Engineer: The target is the ribonuclease P protein component from a Chloroflexota bacterium, and the binder is a nanobody, numbered sequentially along its chain.
Target sequence: MNKQKKLLKTTDFNDVRKRGRSWSDRNLILVVAKRESFNSNEHTRIGFIVSKKIGNAVVRNKCKRRLRELLSKIEIAYGFDVVFICRKSMVASRYEEIQFSVISLLSRAQLIKSMATNVD
Starting nanobody: QVKLQQSGGGLVQPGGSLRLSCAASESIFRRSIFGWYRQAPGNQRELVATISSKGLTYYADSVKGRFTISRDNAKNTVYLQMNNLEPGDTAVYYCNLISGSEDRLSREYWGQGTQVTVSS

Here is the predicted structure of the unmutated complex.
């Protein structure tokens, strides 16, 4: 995680899932909840859920590692709690397919940080 | 900096067709994703379709089977073929690019917008 992102505690996952909005595709479910606005929170917190149904510990850790690597290279908006839930199809998916899922879901949730304002 | 130049659009009768184009002004990082969004007056901007550099696609349910996104990587251009247009498709259509620089994977760029009007 870069300094813009913090790890979401496992104890907070259920709260985010209850109060958040979700988007999904074949590889991932993305759940997003806004952090309280009157707290000056500059960091987005990110959690990963990989069910034991997905595979053994080696498989599950690989899924989490692939997501952490992708997310370390993506600029996302501040002030959110974000949970990625891995679906079974992700296990067999190629890197480019998972990258497309992550970026597309973040864009659909309006979490991609915009650095350019010089649109004509 | 990347600039997105849109073309196409206009006035069409229900059942008609239009093709929108969006060209990026510069070479784009290989892992780019183009998208089309639309915004009707008083509404939030909504996703219509996205396409990866490898041809992976996503369509909103409201346009599946009627709209086709495609890209020409050699021309840095994305297209939206819109068939069987309905009055509910009336909106300003924006192209969107998510692309990386040398030290960042994603930056979000927007085109200037193109009006599409479907009226009898």
């Amino acid at each position: 995680m870069n300094k813009q992102k913090k790890l979401l505690k496992t104890t907070d996952f259920n709260d985010v899932r209850k109060r958040g909005r979700s988007w999904s595709d074949r590889n991932l479910i993305l759940v997003v909840a806004k952090r309280e606005s009157f707290n000056s929170n500059e960091h987005t917190r990110i959690g990963f859920i990989v069910s034991k149904k997905i595979g053994n510990a080696v498989v599950r850790n690989k899924c989490k590692r692939r997501l952490r690597e992708l997310l370390s290279k993506i600029e996302i908006a501040y002030g959110f709690d974000v949970v990625f839930i891995c679906r079974k199809s992700m296990v067999a998916s190629r890197y480019e397919e998972i990258q497309f899922s992550v970026i597309s879901l973040l864009s659909r949730a309006q979490l991609i940080k915009s650095m350019a304002t010089n649109v004509d | 900096q990347v600039k997105l130049q849109q073309s196409g659009g206009g006035l069409v009768q229900p059942g008609g067709s239009l093709r929108l184009s969006c060209a990026a002004s510069e070479s784009i990082f290989r892992r780019s994703i183009f998208g089309w969004y639309r915004q009707a007056p008083g509404n939030q901007r909504e996703l219509v379709a996205t396409i990866s550099s490898k041809g992976l696609t996503y369509y909103a349910d409201s346009v599946k089977g009627r709209f086709t996104i495609s890209r020409d990587n050699a021309k840095n251009t994305v297209y939206l073929q819109m068939n069987n247009l309905e009055p509910g498709d009336t909106a300003v259509y924006y192209c969107n690019l998510i692309s990386g620089s040398e030290d960042r994977l994603s930056r979000e760029y927007w085109g200037q917008g193109t009006q599409v009007t479907v009226s009898s």
How does this starting design sit on the target?

Analyst: It has no settled position: the model gives no placement reliable enough to read contacts from. Structures and verdicts alike are computed here, and no affinity has been measured, so whether any of these designs really binds is unknown.

Engineer: The first design carries three mutations in CDR3: R104I, L105N and R107K. None of the old residues has a readable contact. What happens?

Analyst: This design is predicted to bind worse than the starting sequence, which remains the parent sequence. The new residues have no dependable contacts either. R104I removes a positive charge, L105N swaps a greasy side chain for a polar one, and R107K keeps its charge, but without a settled pose the loss can't be assigned to any of them.

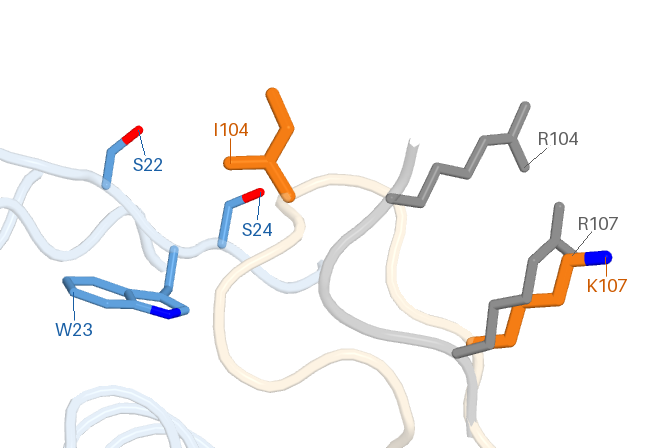
R104I and R107K near target residues S22, W23 and S24, with the old side chains gray, the new ones orange, the target's residues blue, and the old binder laid onto the new pose. Here and below, any dashes link polar atoms that lie close in one sampled model; the text goes by what most predictions agree on, which may be fewer bonds.

Engineer: Next is a single mutation in CDR1, R30S, which trades a long, positively charged side chain for a small polar one. R30 has no readable contact in the parent sequence.

Analyst: Again the prediction is worse binding, and R30 stays. S30 gains no reliable contact. The lost charge may matter, but no modelled contact shows how.

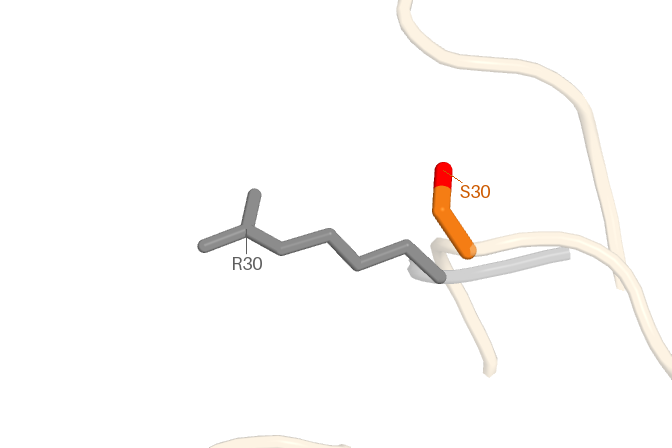
R30S, with the old binder laid onto the new pose and no target residue close enough to be drawn.

Engineer: Now two CDR3 mutations together, E102P and E108L. Both remove a negative charge, and neither glutamate has a readable contact. How does the pair fare?

Analyst: It is predicted to bind better, so P102 and L108 are both carried forward in a new parent sequence. The interface can now be read. The backbone of P102 hydrogen-bonds to the target's K73, and L108 lightly meets A116. A greasy leucine probably suits that alanine better than a charged glutamate would, but the two mutations can't be credited separately.

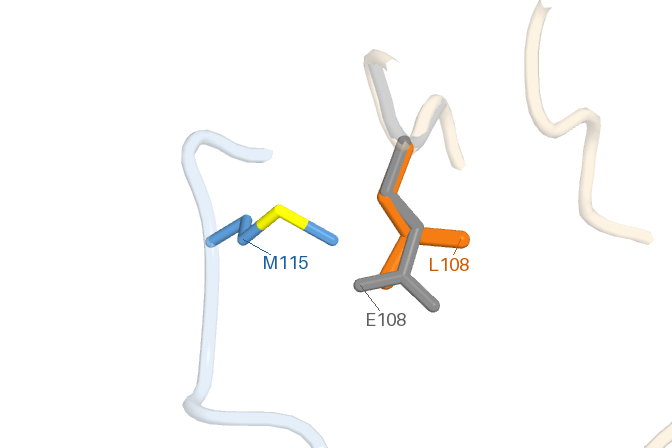
E108L near target residue M115, with the old binder laid onto the new pose.

Engineer: The following design trims two greasy residues and changes a tyrosine: I33V in CDR1, with I98V and Y109M in CDR3. In the parent sequence, I33 lies against the target's Q99, F100 and I103, I98 against I103, and Y109 only grazes N118.

Analyst: Binding is predicted to be worse, and all three mutations are dropped. The settled pose disappears, and the old contacts go with it. Valine is smaller than isoleucine, so it may fill the space beside F100 and I103 less well, though Y109M could equally be responsible.

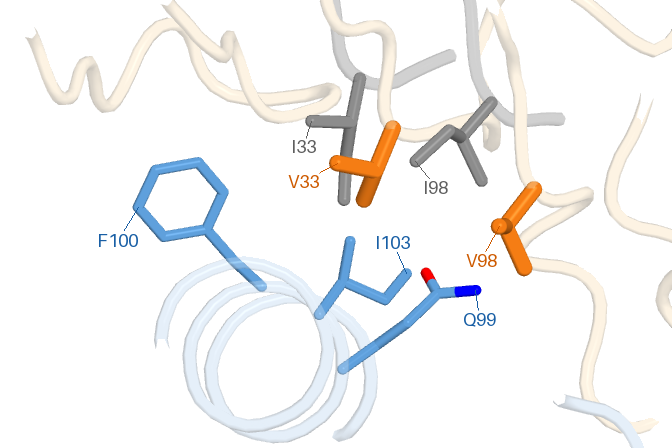
I33V and I98V near target residues Q99, F100 and I103.

Engineer: What about L108E with Y109N? The first puts back the starting glutamate. L108 has its light contact with A116, and Y109 the one with N118.

Analyst: The pair is predicted to bind worse than the parent sequence, which keeps L108 and Y109. Neither new residue has a dependable contact. A charge at 108 likely fits poorly beside nonpolar A116, but the effect of Y109N isn't separated from it.

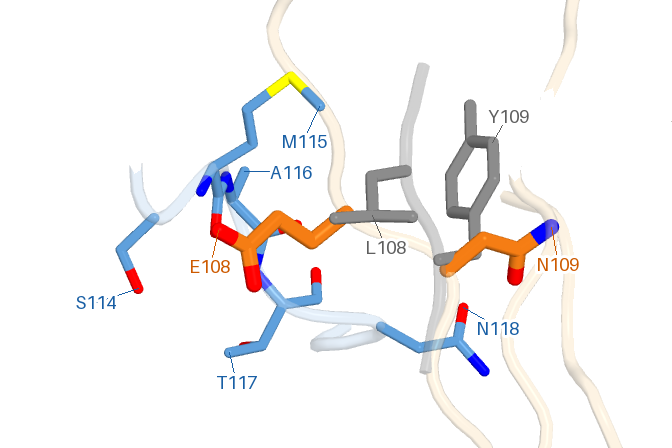
L108E and Y109N near target residues S114, M115, A116, T117 and N118, with the variant laid onto the earlier design's pose.

Engineer: Two serines in CDR3 change next, S101P and S106I. S101 has no lasting contact with the target, and S106 just brushes K73.

Analyst: Predicted binding is about the same, so neither is adopted. Yet the contacts change: I106 pairs backbone to backbone with K73 and E75, and its side chain rests on K73, I74 and I103. L105 gains E75, and R107 and L108 both gain M115, while I33 loses Q99. Greasy I106 suits I74 and I103, but the contacts don't explain why the added surface brings no predicted gain.

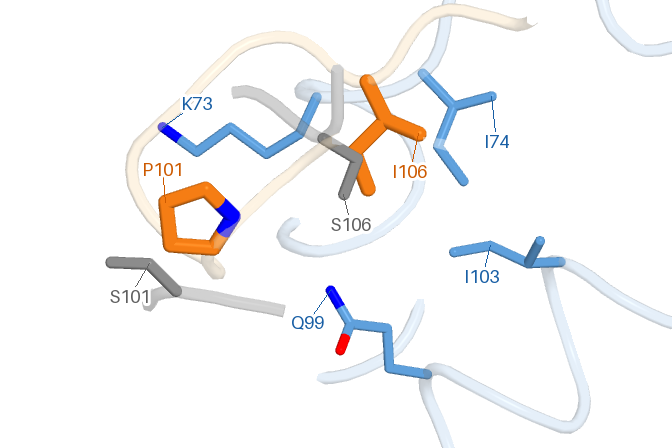
S106I and S101P near target residues K73, I74, Q99 and I103.

Engineer: Then P102E, returning the starting glutamate, together with S106A. P102 holds K73 through its backbone, and S106 touches the same lysine only lightly.

Analyst: This one also comes out level, and the parent sequence stands. The pose shifts, but E102 keeps the backbone hydrogen bond to K73, as expected of a bond that doesn't use the side chain. A106 pairs with K73 through its backbone and sits against I74. L105 now meets I74 and E75, R107 meets M115, and I33 again loses Q99.

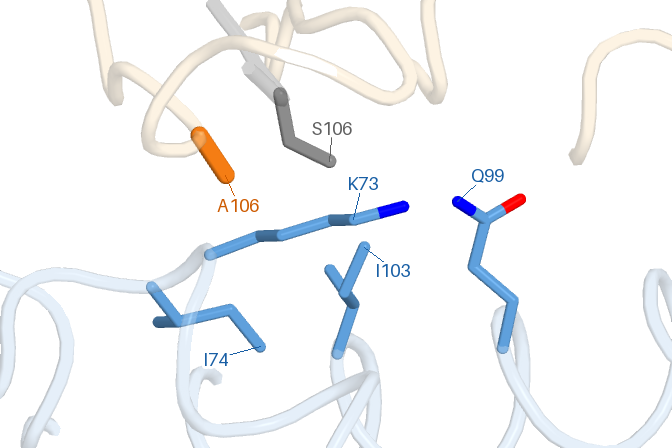
S106A near target residues K73, I74, Q99 and I103.

Engineer: A wider design combines Y58R in CDR2 with G100A and Y109W in CDR3. Y58 hydrogen-bonds to R108 and lies against it, G100 has a faint contact with Q99, and Y109 has its slight one with N118.

Analyst: No real change is predicted, and none of the three is kept. The binder shifts: R58 forms a salt bridge with E97 but also crowds R26, another positive charge. A100 still only grazes Q99, and W109 covers M115. I33 moves from Q99 to E96, and Y37 picks up F100 and S104, while S52 loses F100 and L56 loses E97. Gains and losses probably offset each other.

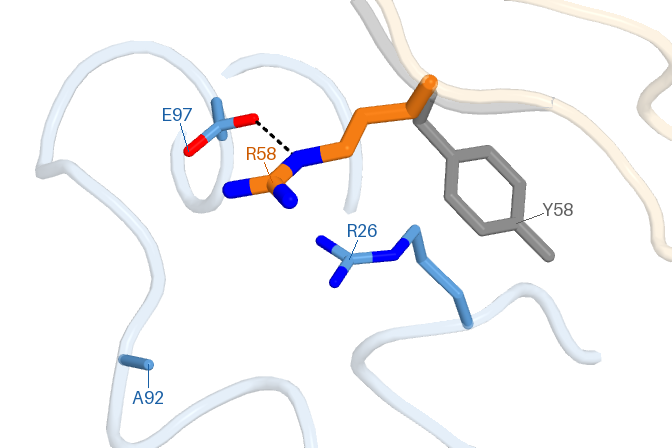
Y58R near target residues R26, A92 and E97, with the old binder laid onto the new pose.

Engineer: S52R is tested alone. S52, in CDR2, sits against the target's F100.

Analyst: It is predicted to bind far worse, so S52 stays. The settled pose is lost. A long, charged arginine is likely a poor replacement for a small serine beside an aromatic ring.

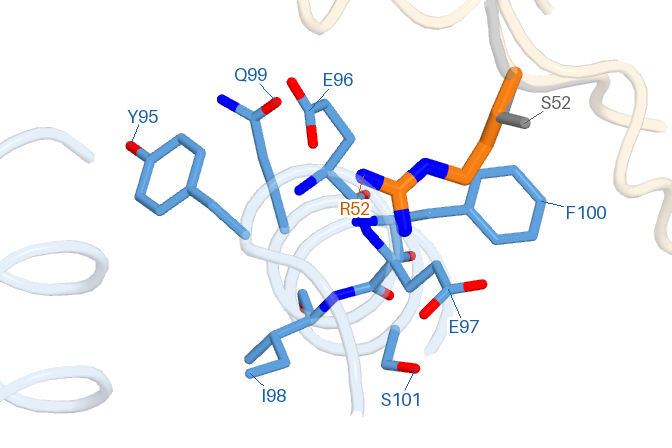
S52R near target residues Y95, E96, E97, I98, Q99, F100 and S101, with the variant laid onto the earlier design's pose.

Engineer: Another single mutation: Y109L, at the tyrosine that lightly touches N118.

Analyst: Worse binding is predicted, and Y109 is retained. L109 has no reliable contact. An aromatic ring may be useful here, since the design with W109 held level, but so slight a contact with N118 doesn't account for the loss.

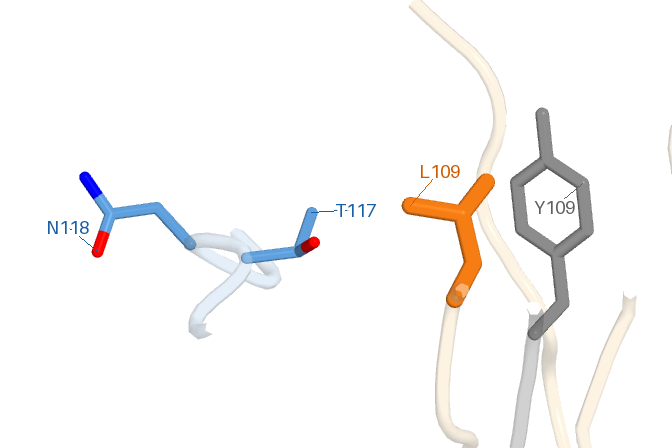
Y109L near target residues T117 and N118.

Engineer: G100L, also alone, gives a side chain to a CDR3 glycine that has only a faint contact with Q99.

Analyst: This design is predicted to bind far better, and L100 joins P102 and L108 in the new parent sequence. L100 lies against Q99 and I103, while I33 gives up Q99. The likely reason is simple: leucine offers I103 a greasy surface that glycine lacks.

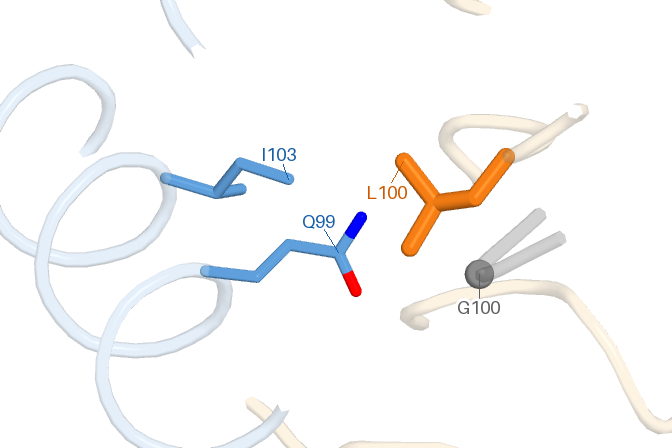
G100L near target residues Q99 and I103.

Engineer: With L100 in place, I33V returns, now paired with S106G. I33 rests on F100 and I103. S106 has a backbone pairing with K73, and its side chain also hydrogen-bonds to that lysine's backbone.

Analyst: The prediction is far worse binding, and both are rejected. V33 still reaches F100 and I103, but G106 keeps only a slight contact with K73, and P102 loses its backbone bond there. Glycine has no side chain to make the serine's bond, which may contribute, though I33V isn't ruled out.

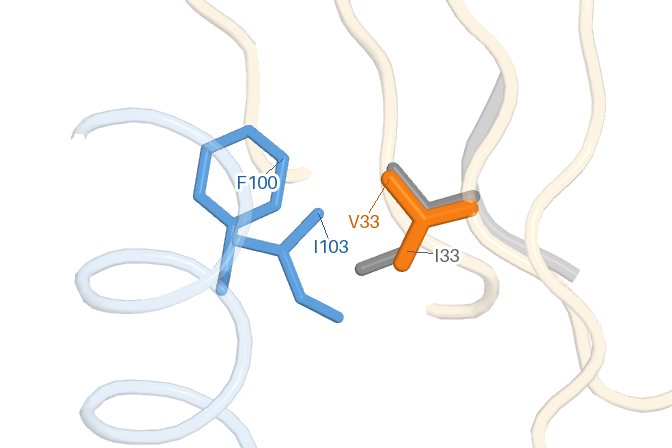
I33V near target residues F100 and I103.

Engineer: Next come L56F in CDR2 and L108S in CDR3. L56 lies on E97 and F100, and L108 on I112 and S114.

Analyst: The two together leave predicted binding about the same, so the parent sequence is unchanged. F56 covers E96 as well as E97 and F100. S108 gives up the greasy contact but pairs through its backbone with K113 and M115. S106 gains I74, R107 forms a salt bridge with E75, and P102 loses K73. The new contacts plausibly make up for the lost ones.

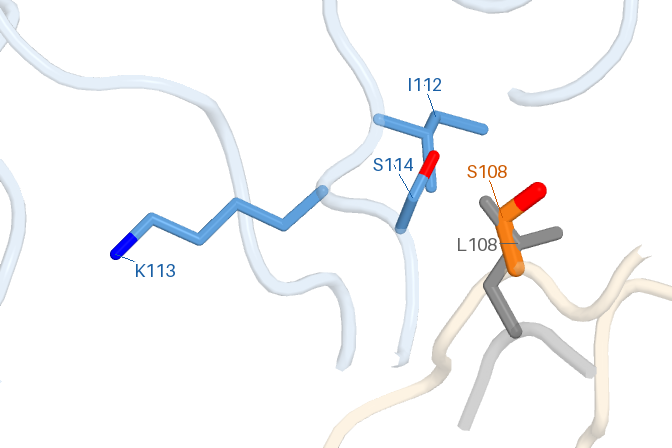
L108S near target residues I112, K113 and S114.

Engineer: Three mutations now: T57V in CDR2, with I98E and S106T in CDR3. T57 grazes F100, I98 sits on I103 and I112, and S106 holds K73 through both backbone and side chain.

Analyst: Far worse binding is predicted, and none is carried forward. All three positions lose their dependable contacts. The clearest mismatch is probably I98E, which puts a charge against two isoleucines, but the trio doesn't isolate it.

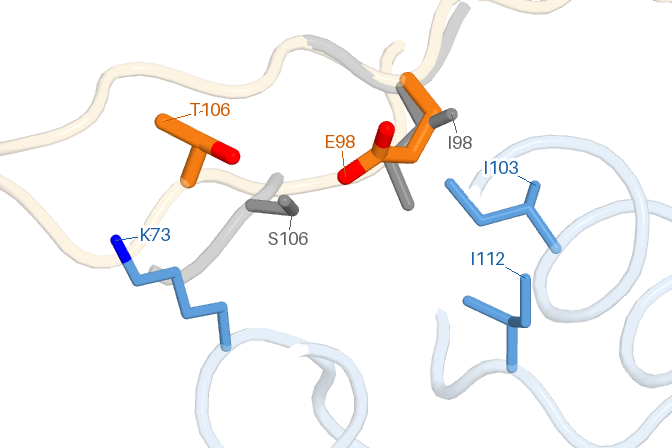
S106T and I98E near target residues K73, I103 and I112, with the variant laid onto the earlier design's pose.

Engineer: How about I33V, S52K and L56I? I33 meets F100 and I103, S52 meets F100, and L56 meets E97 and F100.

Analyst: It, too, is predicted to bind far worse, and the parent sequence holds. No settled pose remains. S52K again puts a long, charged side chain beside F100, as S52R did, so it is a reasonable suspect, though not a proven one.

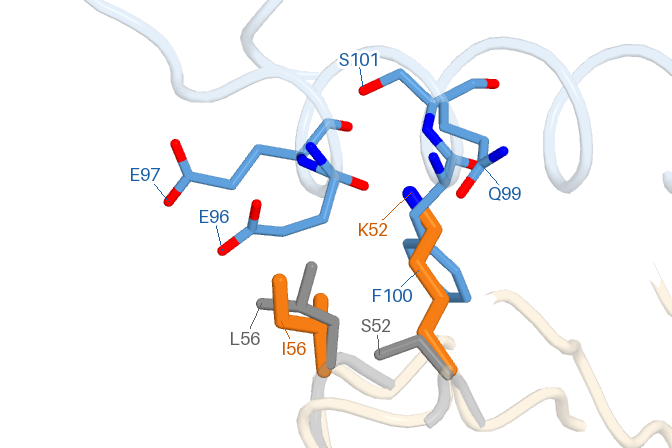
L56I and S52K near target residues E96, E97, Q99, F100 and S101, with the variant laid onto the earlier design's pose.

Engineer: Then S52T, K54L and L100P. S52 rests on F100, K54 slightly touches E96, and L100 lies against Q99 and I103.

Analyst: Predicted binding falls far below the parent sequence, so all three are discarded, and the contacts can no longer be read. K54L removes a positive charge near acidic E96, and L100P replaces the leucine that helped so much. Either could hurt, and the design doesn't separate them.

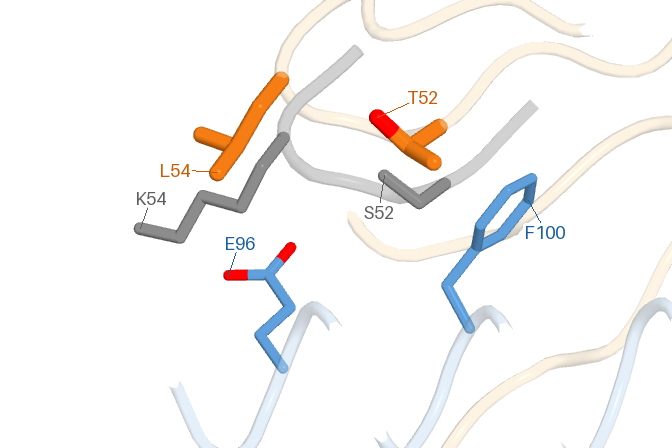
K54L and S52T near target residues E96 and F100.

Engineer: I28V in CDR1, S53P in CDR2 and S106I in CDR3 come together. I28 and S53 have no steady contact, while S106 bonds to K73 through backbone and side chain.

Analyst: This trio is predicted to bind better, so V28, P53 and I106 all enter the parent sequence. V28 and P53 still touch nothing steadily. I106 keeps the backbone pairing with K73 and now covers I74, while L108 loses S114. A greasy side chain against I74 is a likely benefit, but the other two mutations may also contribute.

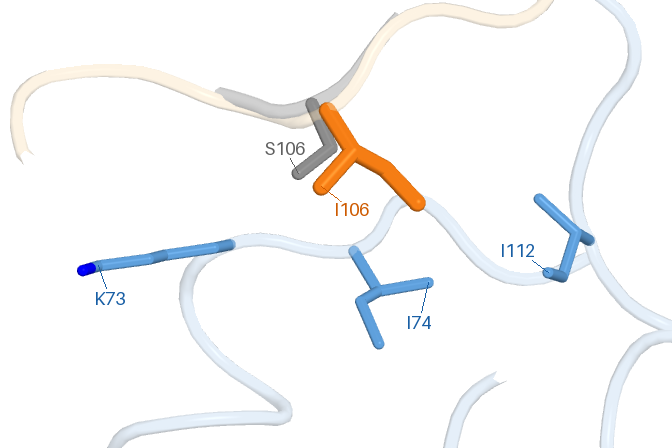
S106I near target residues K73, I74 and I112.

Engineer: On that sequence, K54Y, R107H and L108W. K54 forms a salt bridge with E96, R107 lies over M115, and L108 rests on I112.

Analyst: The design is predicted to bind far worse, and all three are dropped. Y54 still covers E96 but without the salt bridge, and H107 has only a slight contact with M115. W108 reaches I103, I112 and M115, Y37 bonds to S107, and I106 adds K73. The lost charge pairing may matter, but the contacts don't explain so large a drop.

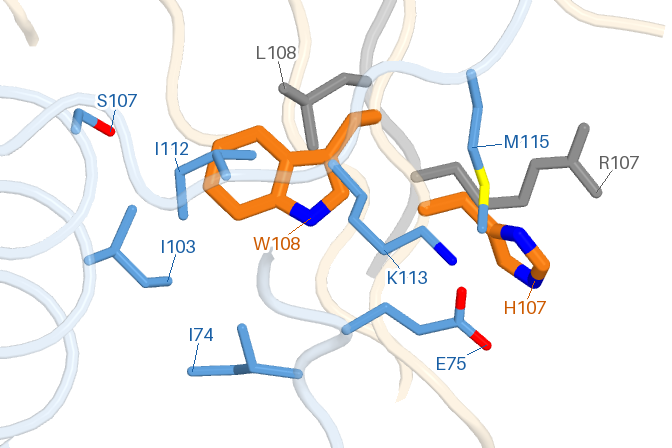
L108W and R107H near target residues I74, E75, I103, S107, I112, K113 and M115.

Engineer: Which sequence stands at the end?

Analyst: The parent sequence with V28, P53, L100, P102, I106 and L108, which is predicted to bind far better than the starting design and has a confidently modelled interface.
Final nanobody: QVKLQQSGGGLVQPGGSLRLSCAASESVFRRSIFGWYRQAPGNQRELVATISPKGLTYYADSVKGRFTISRDNAKNTVYLQMNNLEPGDTAVYYCNLISLSPDRLIRLYWGQGTQVTVSS

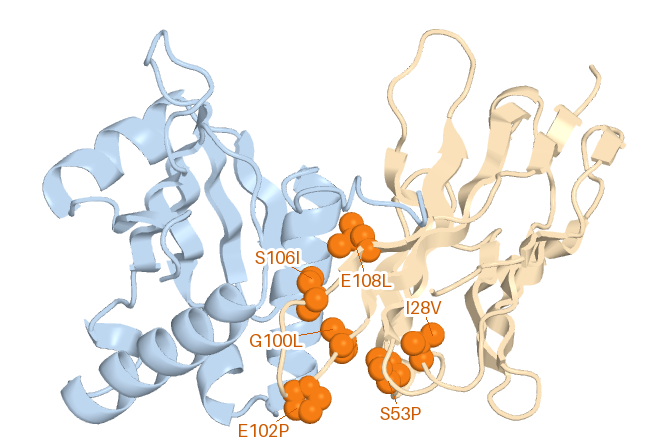
The whole final complex, with the target pale blue, the binder pale orange, and the side chains that differ from the start shown as orange spheres.

Engineer: So what does this target want from a binder?

Analyst: The predictions favor a greasy core around the target's F100 and I103. I33, L56, I98 and L100 supply it, with small T50 and S52 beside F100. L100 has the clearest support, because G100L was tested alone. At 52, arginine alone was predicted to be very harmful, and lysine and threonine appeared only in losing groups, so keeping serine is the safer choice.

Around that core, charge and polarity matter. K54 pairs with acidic E96, and Y58 bonds to R108. Replacements for K54 appeared only in losing groups, while R58 was tolerated in a shifted pose.

At the CDR3 edge, the backbones of P102 and I106 hold K73. Proline isn't shown to be essential, since E102 made the same bond. At 106, isoleucine covers I74 and was part of a gain, alanine held level in a pair, and glycine and threonine fell in losing groups. L108 suits I112, although serine there held level alongside L56F.

What to avoid, on these predictions, is a long charged side chain at 52, a charge facing the isoleucines near 98, and the loss of R30 or Y109, whose single replacements by serine and leucine were both predicted to weaken binding for reasons the contacts don't show. More contact isn't enough by itself, as the W108 design suggests.